Fitting a nanobody to a DUF4406 domain-containing protein

A methionine sits in a short helix near the C-terminal end of our target, a DUF4406 domain-containing protein. Its flexible, greasy side chain is touched by all three CDR loops of the starting nanobody and by its framework.

Target sequence: MKIYISGKISGTDLTETRKRFAAVAKVMKRLGVEPVNPLENGLSEHDSWEAHMLKDIADLLQCKAIYMLQGWQESKGARIEYYIATKKRMPIMYEVEQAMISENE

Starting binder sequence: EVQLVESGGGLVQTGDSLRLSCAASGSNPGSSPMAWFRQAPGKQRELVARVNRRGRTYYADFAKVRFTISRDTAKQTVYLQMSSLRPEDTAVYYCAVAIYIFQYWGQGTQVTVSS

Structure prediction before any mutation:
């Protein structure tokens, strides 16, 4: 089962964002899910936003589901991916919110 | 796949009590963290109460005295007992569950508290 990881990338600290996407992908692999990480698709910061979106959409369409990272609403690219998933009736999953997590668990 | 179905909402008067229920179905470990959120018209969704994997509860300030969250693990059901309801409690109440890194939402149940 392939799951596309969607979230805010533009306008973020790319070092931390890469770590965040990689951490999610690692957990998915341990759960027996095949993650699709858009930050590991062979494109770089020198490629246009449009080139990234085209590749991302192509990859998304090969997935069975989409996984929305917290903060995705702030990202035009993630909102487009969400819209596509909705129209394709693709299962949509969400990252766990901080409000669900107790600091004193 | 996990589905959450909320029930127990409705129209009530100020001072009334209501008990909301949320039944989880599908592949759900019976002790997953669960919570109630609410969203009033034009407002952001806000936490009401949660229960963690170990059964420990947490309440938002507005809910600490008047609301009680509880869980029946055998039935995969979480409850929100609401007492002394006020018009400002009018909202759609949503159930949520966290299973590993995945959070699932119910479709919500409307609670309307008249003056």
């Amino acid at each position: 089962m392939k799951i596309y990881i969607s979230g805010k990338i533009s306008g973020t600290d790319l070092t931390e964002t890469r770590k965040r996407f990689a951490a999610v992908a690692k957990v998915m692999k341990r759960l027996g899910v095949e993650p699709v990480n858009p930050l590991e698709n062979g494109l770089s910061e020198h490629d246009s936003w449009e080139a990234h979106m085209l590749k991302d959409i192509a990859d998304l369409l090969q997935c069975k589901a989409i996984y929305m990272l917290q903060g995705w609403q702030e990202s035009k690219g993630a909102r487009i991916e969400y819209y596509i998933a909705t129209k394709k009736r693709m299962p949509i999953m969400y990252e766990v919110e901080q409000a669900m997590i107790s600091e004193n668990e | 796949e996990v589905q959450l179905v909320e029930s127990g909402g409705g129209l009530v008067q100020t001072g009334d009590s209501l008990r909301l229920s949320c039944a989880a179905s599908g592949s759900n470990p019976g002790s997953s963290p669960m919570a109630w959120f609410r969203q009033a018209p034009g407002k952001q969704r806000e936490l009401v109460a949660r229960v963690n994997r170990r059964g420990r509860t947490y309440y938002a300030d507005f809910a600490k005295v008047r609301f009680t969250i509880s869980r029946d693990t055998a039935k995969q059901t979480v409850y929100l007992q609401m007492s002394s309801l006020r018009p400002e409690d009018t909202a759609v109440y949503y159930c949520a569950v966290a299973i590993y890194i995945f959070q699932y939402w119910g479709q919500g149940t409307q609670v309307t508290v008249s003056s």

That methionine is the target's Met100. Numbering runs sequentially along each chain, without an antibody scheme. All structures and binding effects here are computed, so none should be taken as a laboratory finding. Each design adds substitutions to the template, the best binder so far, which at first is the starting sequence.

With N52G/V97I/I101F, does the binder become less sticky toward the target? Prediction: yes, less sticky. In CDR3, the binder's Ile101 lies against target Val27, Met28 and Tyr67. Phenylalanine keeps the backbone hydrogen bond to Tyr67 but packs against Val27 and Leu31, perhaps because a flat ring fits differently from a branched chain. Binder Gly52 gives up a contact with target Glu105, while position 97 still only grazes Met100. The blame cannot be divided.

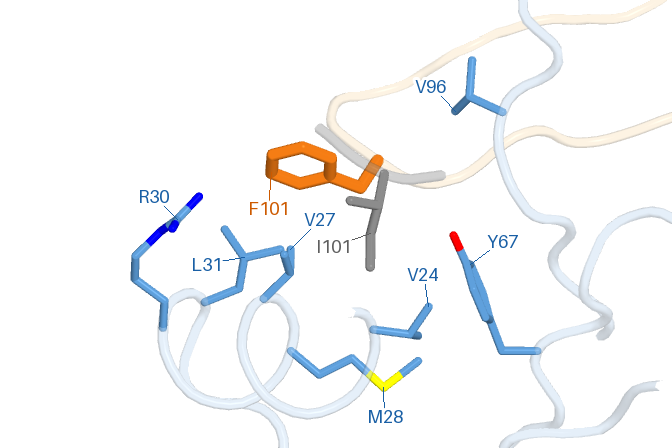
I101F near target Val27, Met28, Leu31 and Tyr67, with the old side chain gray, the new one orange and target residues blue. In every panel, a dashed line is a polar contact in that particular model; the description keeps to bonds found in a majority of the models.

Would Y100L/F102M/Q103F disrupt binding? Prediction: yes, severely, and no reliable complex emerges. In the template, binder Tyr100 touches target Leu31, Phe102 rests on Tyr67 and Met93, and Gln103 hydrogen-bonds to Tyr94 and Glu97. Phenylalanine has no polar side chain to replace glutamine's, one plausible cost among several.

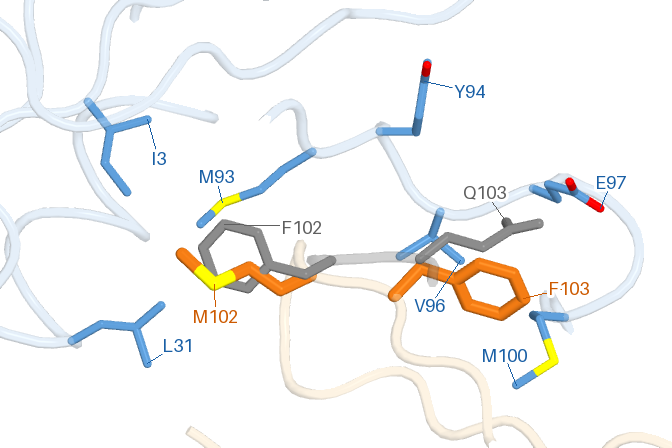
Q103F and F102M with target Met93, Tyr94, Val96 and Glu97.

Up, down or flat: how does Y100L/I101T/F102L affect binding? Prediction: far down. Binder Leu100 leaves target Leu31, Thr101 makes only glancing contacts, and Leu102 keeps Tyr67 but loses Met93. Shrinking these neighbouring CDR3 side chains together probably leaves the target's hydrophobic patch poorly covered.

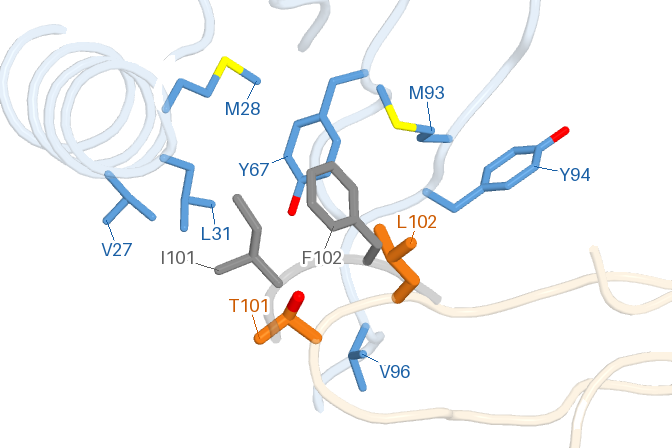
I101T and F102L with target Val27, Met28, Tyr67 and Met93.

Is binding lower or higher after R50M/A96V/F102E? Prediction: much lower, with no dependable placement of the binder. Its Arg50, in CDR2, donates a hydrogen bond to the backbone of target Ala99, which methionine's side chain cannot do. Valine adds bulk where binder Ala96 meets Met100, and glutamate brings charge to the greasy site of Phe102. Any of these could hurt.

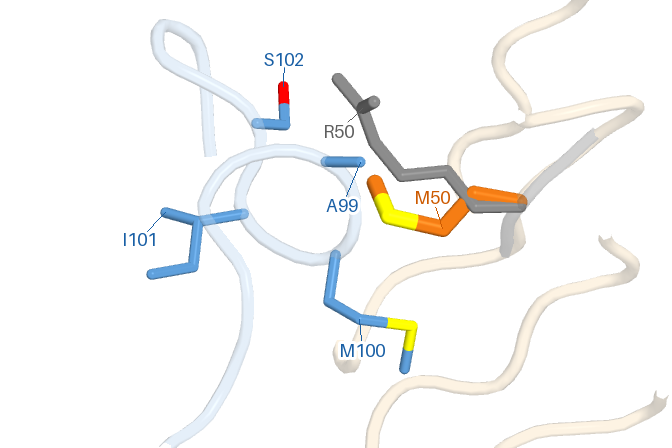
R50M laid onto the template's pose, beside target Ala99, Met100 and Ser102.

Would A35M bind more weakly than the template, or more strongly? Prediction: much more weakly. Methionine at this CDR1 position still touches target Met100, as alanine does, but binder Phe37 loses Ala99 and Met100, and Ala96 also loses Met100. The longer chain seems to occupy room that the target's methionine needs.

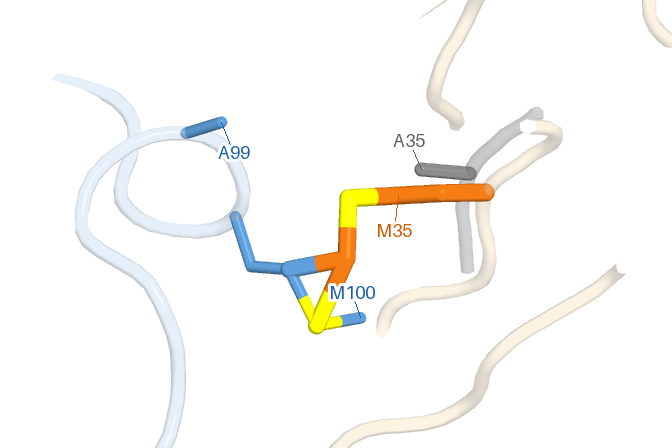
A35M beside target Ala99 and Met100.

Does N52H/G55L/Y100K strengthen or weaken binding? Prediction: it strengthens it. Binder His52 packs against target Ile101, whereas asparagine touched Glu105. Lys100 keeps tyrosine's contact with target Leu31, presumably through its hydrocarbon stem, and Leu55 makes no lasting contact. The binder's Phe37 also reaches Glu97, and its own Ile101 reaches Leu31. No single substitution can claim the credit, and all three pass into the new template.

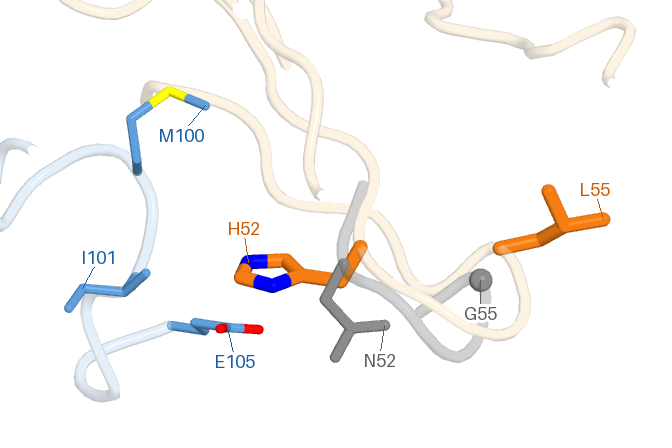
N52H and G55L with target Met100, Ile101 and Glu105.

With T57V/K100D/I101V, does the binder become less sticky? Prediction: yes, less sticky. Binder Val101, a carbon shorter than isoleucine, holds target Val27 and Tyr67 but loses Met28 and Leu31. Asp100 still touches Leu31, and position 57 stays off the interface. Reduced hydrophobic coverage is a reasonable explanation, though the charge reversal may contribute.

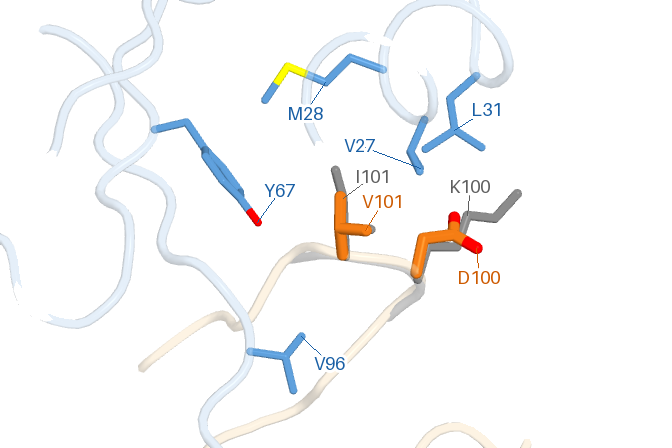
I101V and K100D with target Val27, Met28, Leu31 and Tyr67.

Would A35W disrupt binding? Prediction: yes, badly, leaving no credible bound arrangement. Tryptophan puts a rigid double ring where the binder's methyl group met target Met100. Together with A35M, this suggests that position 35 must stay small.

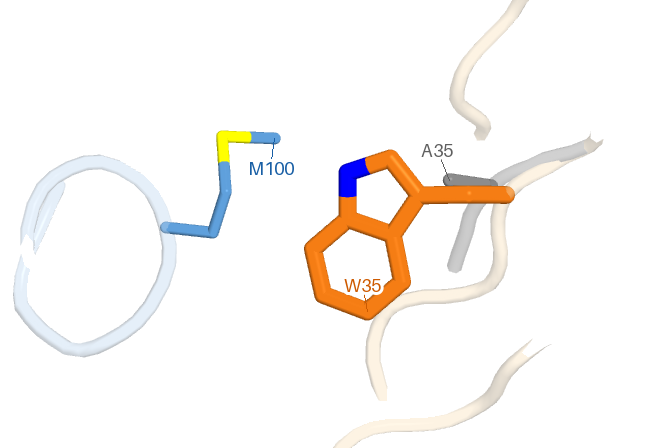
A35W beside target Met100.

Up, down or flat: what does G30S/S31D/K100R do to binding? Prediction: flat, so the template stays. Binder positions 30 and 31 make no steady contact before or after. Arg100 leans on target Leu31 as lysine does, a conservative exchange between long, positively charged side chains.

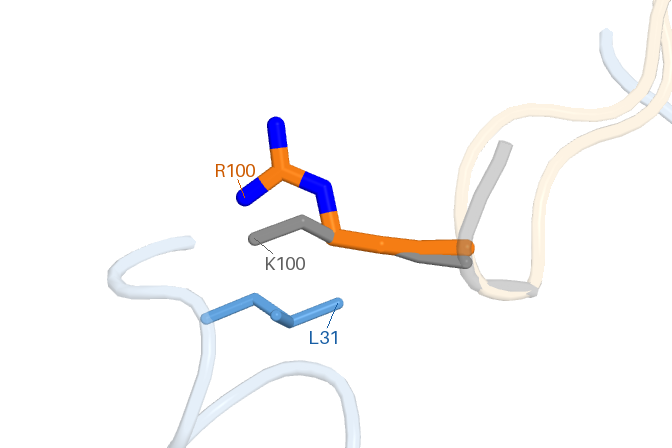
K100R beside target Leu31.

Is binding lower or higher after F102L? Prediction: lower. Leucine still meets target Tyr67 and Met93, but binder Trp105 loses its packing on Tyr94, and Arg50 its packing on Ser102. A new salt bridge from binder Arg45 to target Glu97 does not compensate. The broader phenyl ring probably fills this site better.

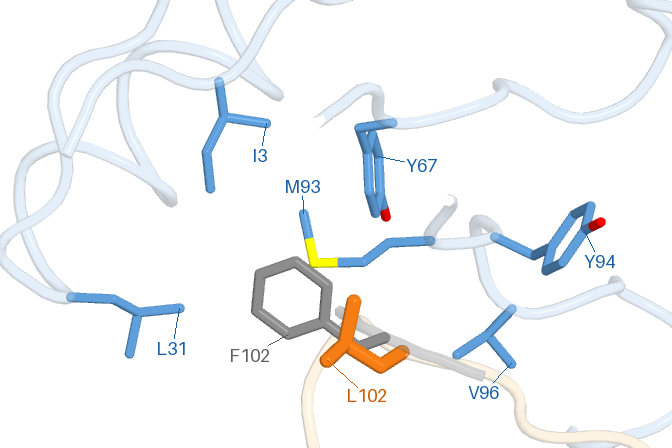
F102L among target Ile3, Leu31, Tyr67 and Met93.

Would G30S alone bind more weakly than the template, or more strongly? Prediction: probably neither, roughly equal. Neither glycine nor serine holds on to the target from this CDR1 position, and the contacts elsewhere are unchanged. The template keeps its glycine.

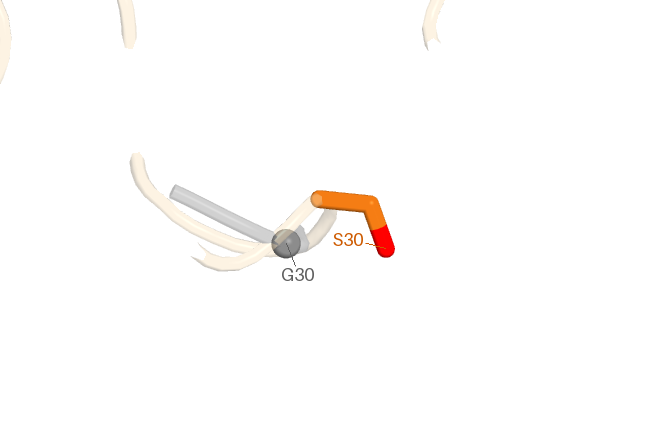
G30S, with no target residue close enough to be drawn.

Does P33L strengthen or weaken binding? Prediction: neither, it stays about the same. The binder's Pro33, in CDR1, only brushes target Met100, while leucine packs against it. However, binder Gln103 loses Met100 and a hydrogen bond to Glu97. Gains and losses may cancel, and the substitution is not kept.

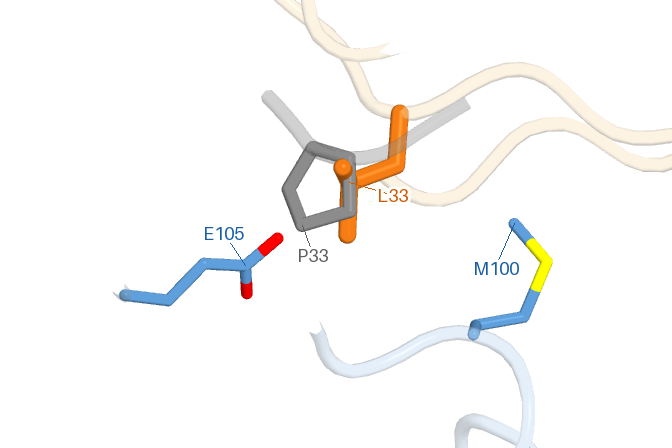
P33L with target Met100 and Glu105.

With F102G, does the binder become less sticky? Prediction: yes, far less sticky. Without a side chain, binder position 102 loses target Met93 and merely skims Tyr67. Glycine probably leaves a cavity and loosens CDR3. Since leucine costs less, the penalty appears to grow as hydrophobic bulk is removed.

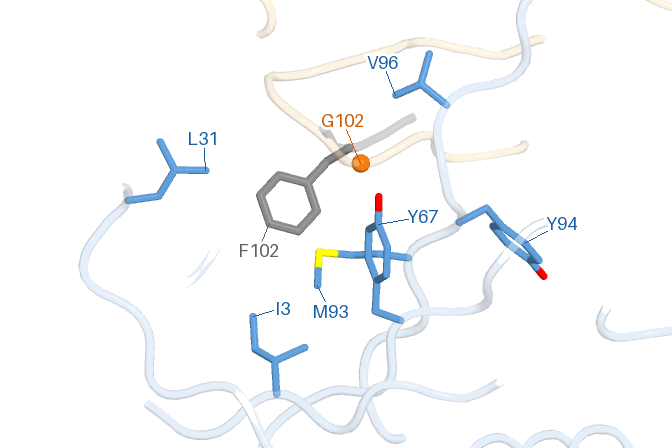
F102G among target Ile3, Leu31, Tyr67 and Met93.

Would R50W disrupt binding? Prediction: yes, profoundly, and the binder finds no convincing position. In this template its Arg50 hydrogen-bonds to the backbone of target Ala99 and Ser102 while lying along Met100. Tryptophan is also large, but lacks arginine's flexible reach and fan of hydrogen-bond donors. This lone substitution shows how much the predicted complex depends on position 50.

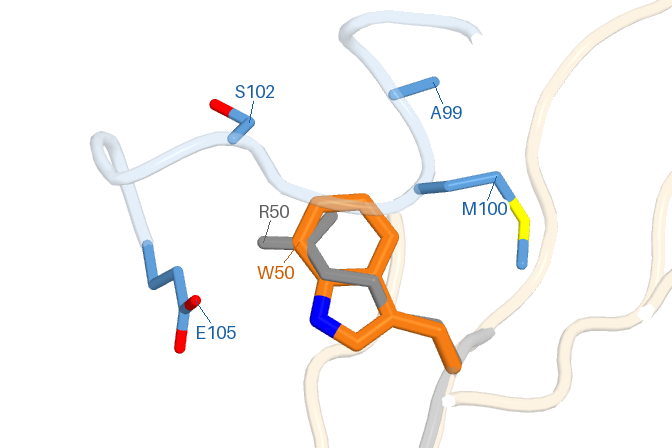
R50W laid onto the template's pose, beside target Ala99, Met100 and Ser102.

Up, down or flat: how does R50P/H52P/T57D affect binding? Prediction: sharply down. Binder Pro50 loses arginine's hydrogen bonds and scarcely reaches target Ala99, Pro52 lets go of target Ile101, and Asp57 makes no steady contact. The prolines may also distort CDR2, adding to the loss of the arginine.

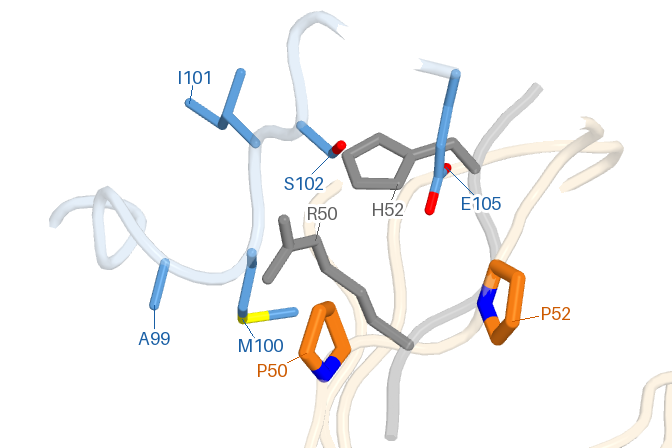
R50P and H52P with target Ala99, Met100, Ile101 and Ser102.

Is binding lower or higher after A98M? Prediction: lower. Methionine at this CDR3 position touches target Val96 and Met100, just as alanine does. Although new contacts appear elsewhere, binder Ile101 stops packing on Tyr67, and Gln103 loses Met100 and a hydrogen bond to Glu97. The extra bulk may nudge the loop out of place.

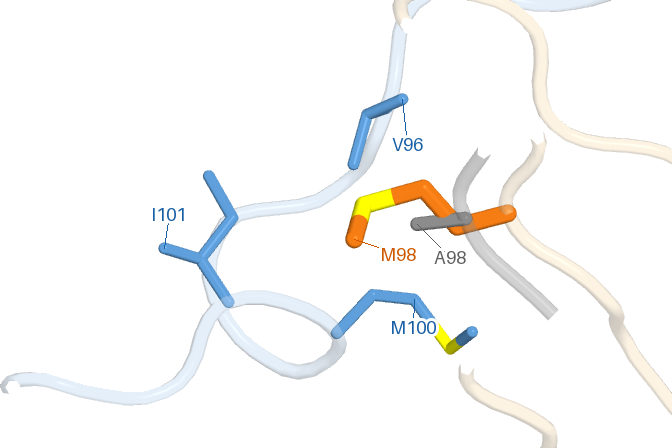
A98M beside target Val96, Met100 and Ile101.

Would P33V/R50V/A98I bind more weakly than the template, or more strongly? Prediction: far more weakly, with no trustworthy complex to inspect. All three binder positions border target Met100. Valine cannot supply Arg50's hydrogen bonds, and isoleucine enlarges position 98, both echoing earlier losses. Val33's own effect cannot be separated out.

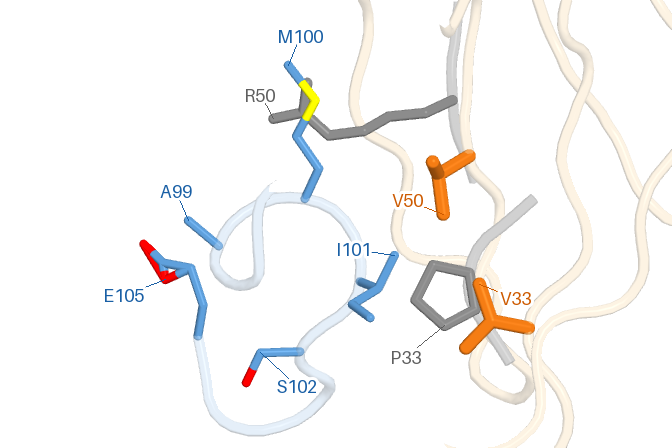
R50V and P33V with target Ala99, Met100 and Ser102.

Does H52N/F102Y/Q103S strengthen or weaken binding? Prediction: it weakens it greatly. Binder Asn52 no longer packs on target Ile101. Tyr102 keeps Tyr67 and Met93 but brings a hydroxyl into hydrophobic surroundings. Ser103 preserves the backbone pairing with target Tyr94 and bonds to the Glu95 backbone, yet loses Glu97 and Met100. Glutamine's length may matter, although this design does not isolate it.

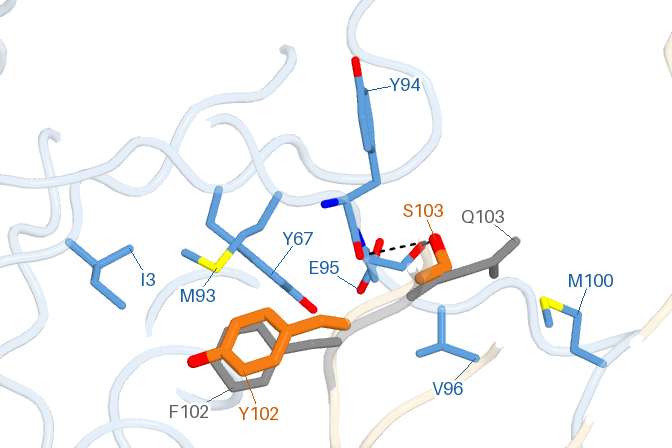
Q103S and F102Y with target Tyr67, Met93, Tyr94, Glu95 and Met100.

With P33T, does the binder become less sticky? Prediction: no, it becomes stickier. Threonine packs against target Met100, which proline hardly reaches. Binder Ala96 regains Met100, Tyr104 meets Met93 and Glu1 meets Pro91, while binder Ile101 and Gln103 give up packing on Tyr67 and Met100 respectively. Leucine at position 33 also reaches Met100 without a predicted gain, so that contact alone does not explain the result. Threonine's compact shape may simply fit better. P33T joins the template.

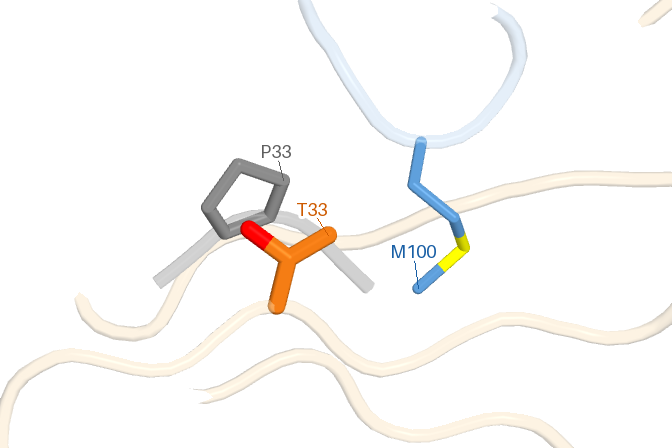
P33T beside target Met100.

This template is the best design overall. It carries P33T/N52H/G55L/Y100K, is predicted to bind better than the starting nanobody, and has a confidently modelled interface.

Final binder sequence: EVQLVESGGGLVQTGDSLRLSCAASGSNPGSSTMAWFRQAPGKQRELVARVHRRLRTYYADFAKVRFTISRDTAKQTVYLQMSSLRPEDTAVYYCAVAIKIFQYWGQGTQVTVSS

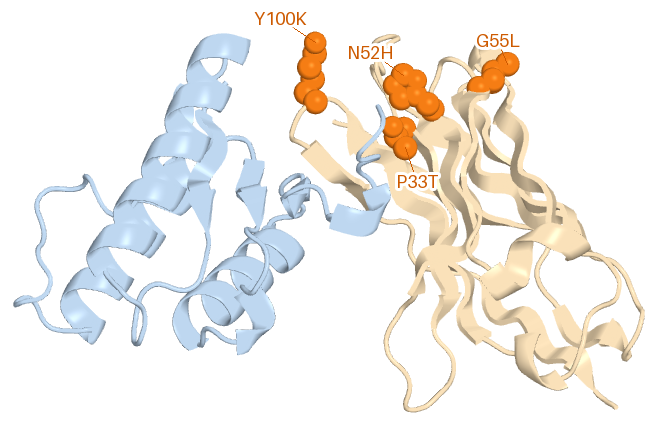
The final complex, with the target pale blue, the binder pale orange and the side chains that differ from the start as orange spheres.

So what does this target want from a binder? Around its Met100, the predictions favor a roomy cradle: threonine at binder position 33, small alanines at 35, 96 and 98, and Phe37 alongside. They favor arginine at 50, whose stem lies on the methionine while its tip bonds to the backbone of target Ala99.

On the target's hydrophobic patch of Ile3, Val27, Leu31, Tyr67 and Met93, they favor phenylalanine at binder position 102 and, less conclusively, isoleucine at 101. Binder Gln103 ties CDR3 to target Tyr94 and Glu97, with Trp105 packing beside it. At the edge, binder position 100 accepts a long basic side chain against Leu31, and position 30 takes glycine or serine equally well. His52 and Leu55 belong to the favored design, but their separate contributions are unknown.

The models argue against enlarging binder positions 35 or 98, replacing Arg50, or shrinking Phe102. A bigger side chain can keep its own contact with the target and still cost its neighbours theirs.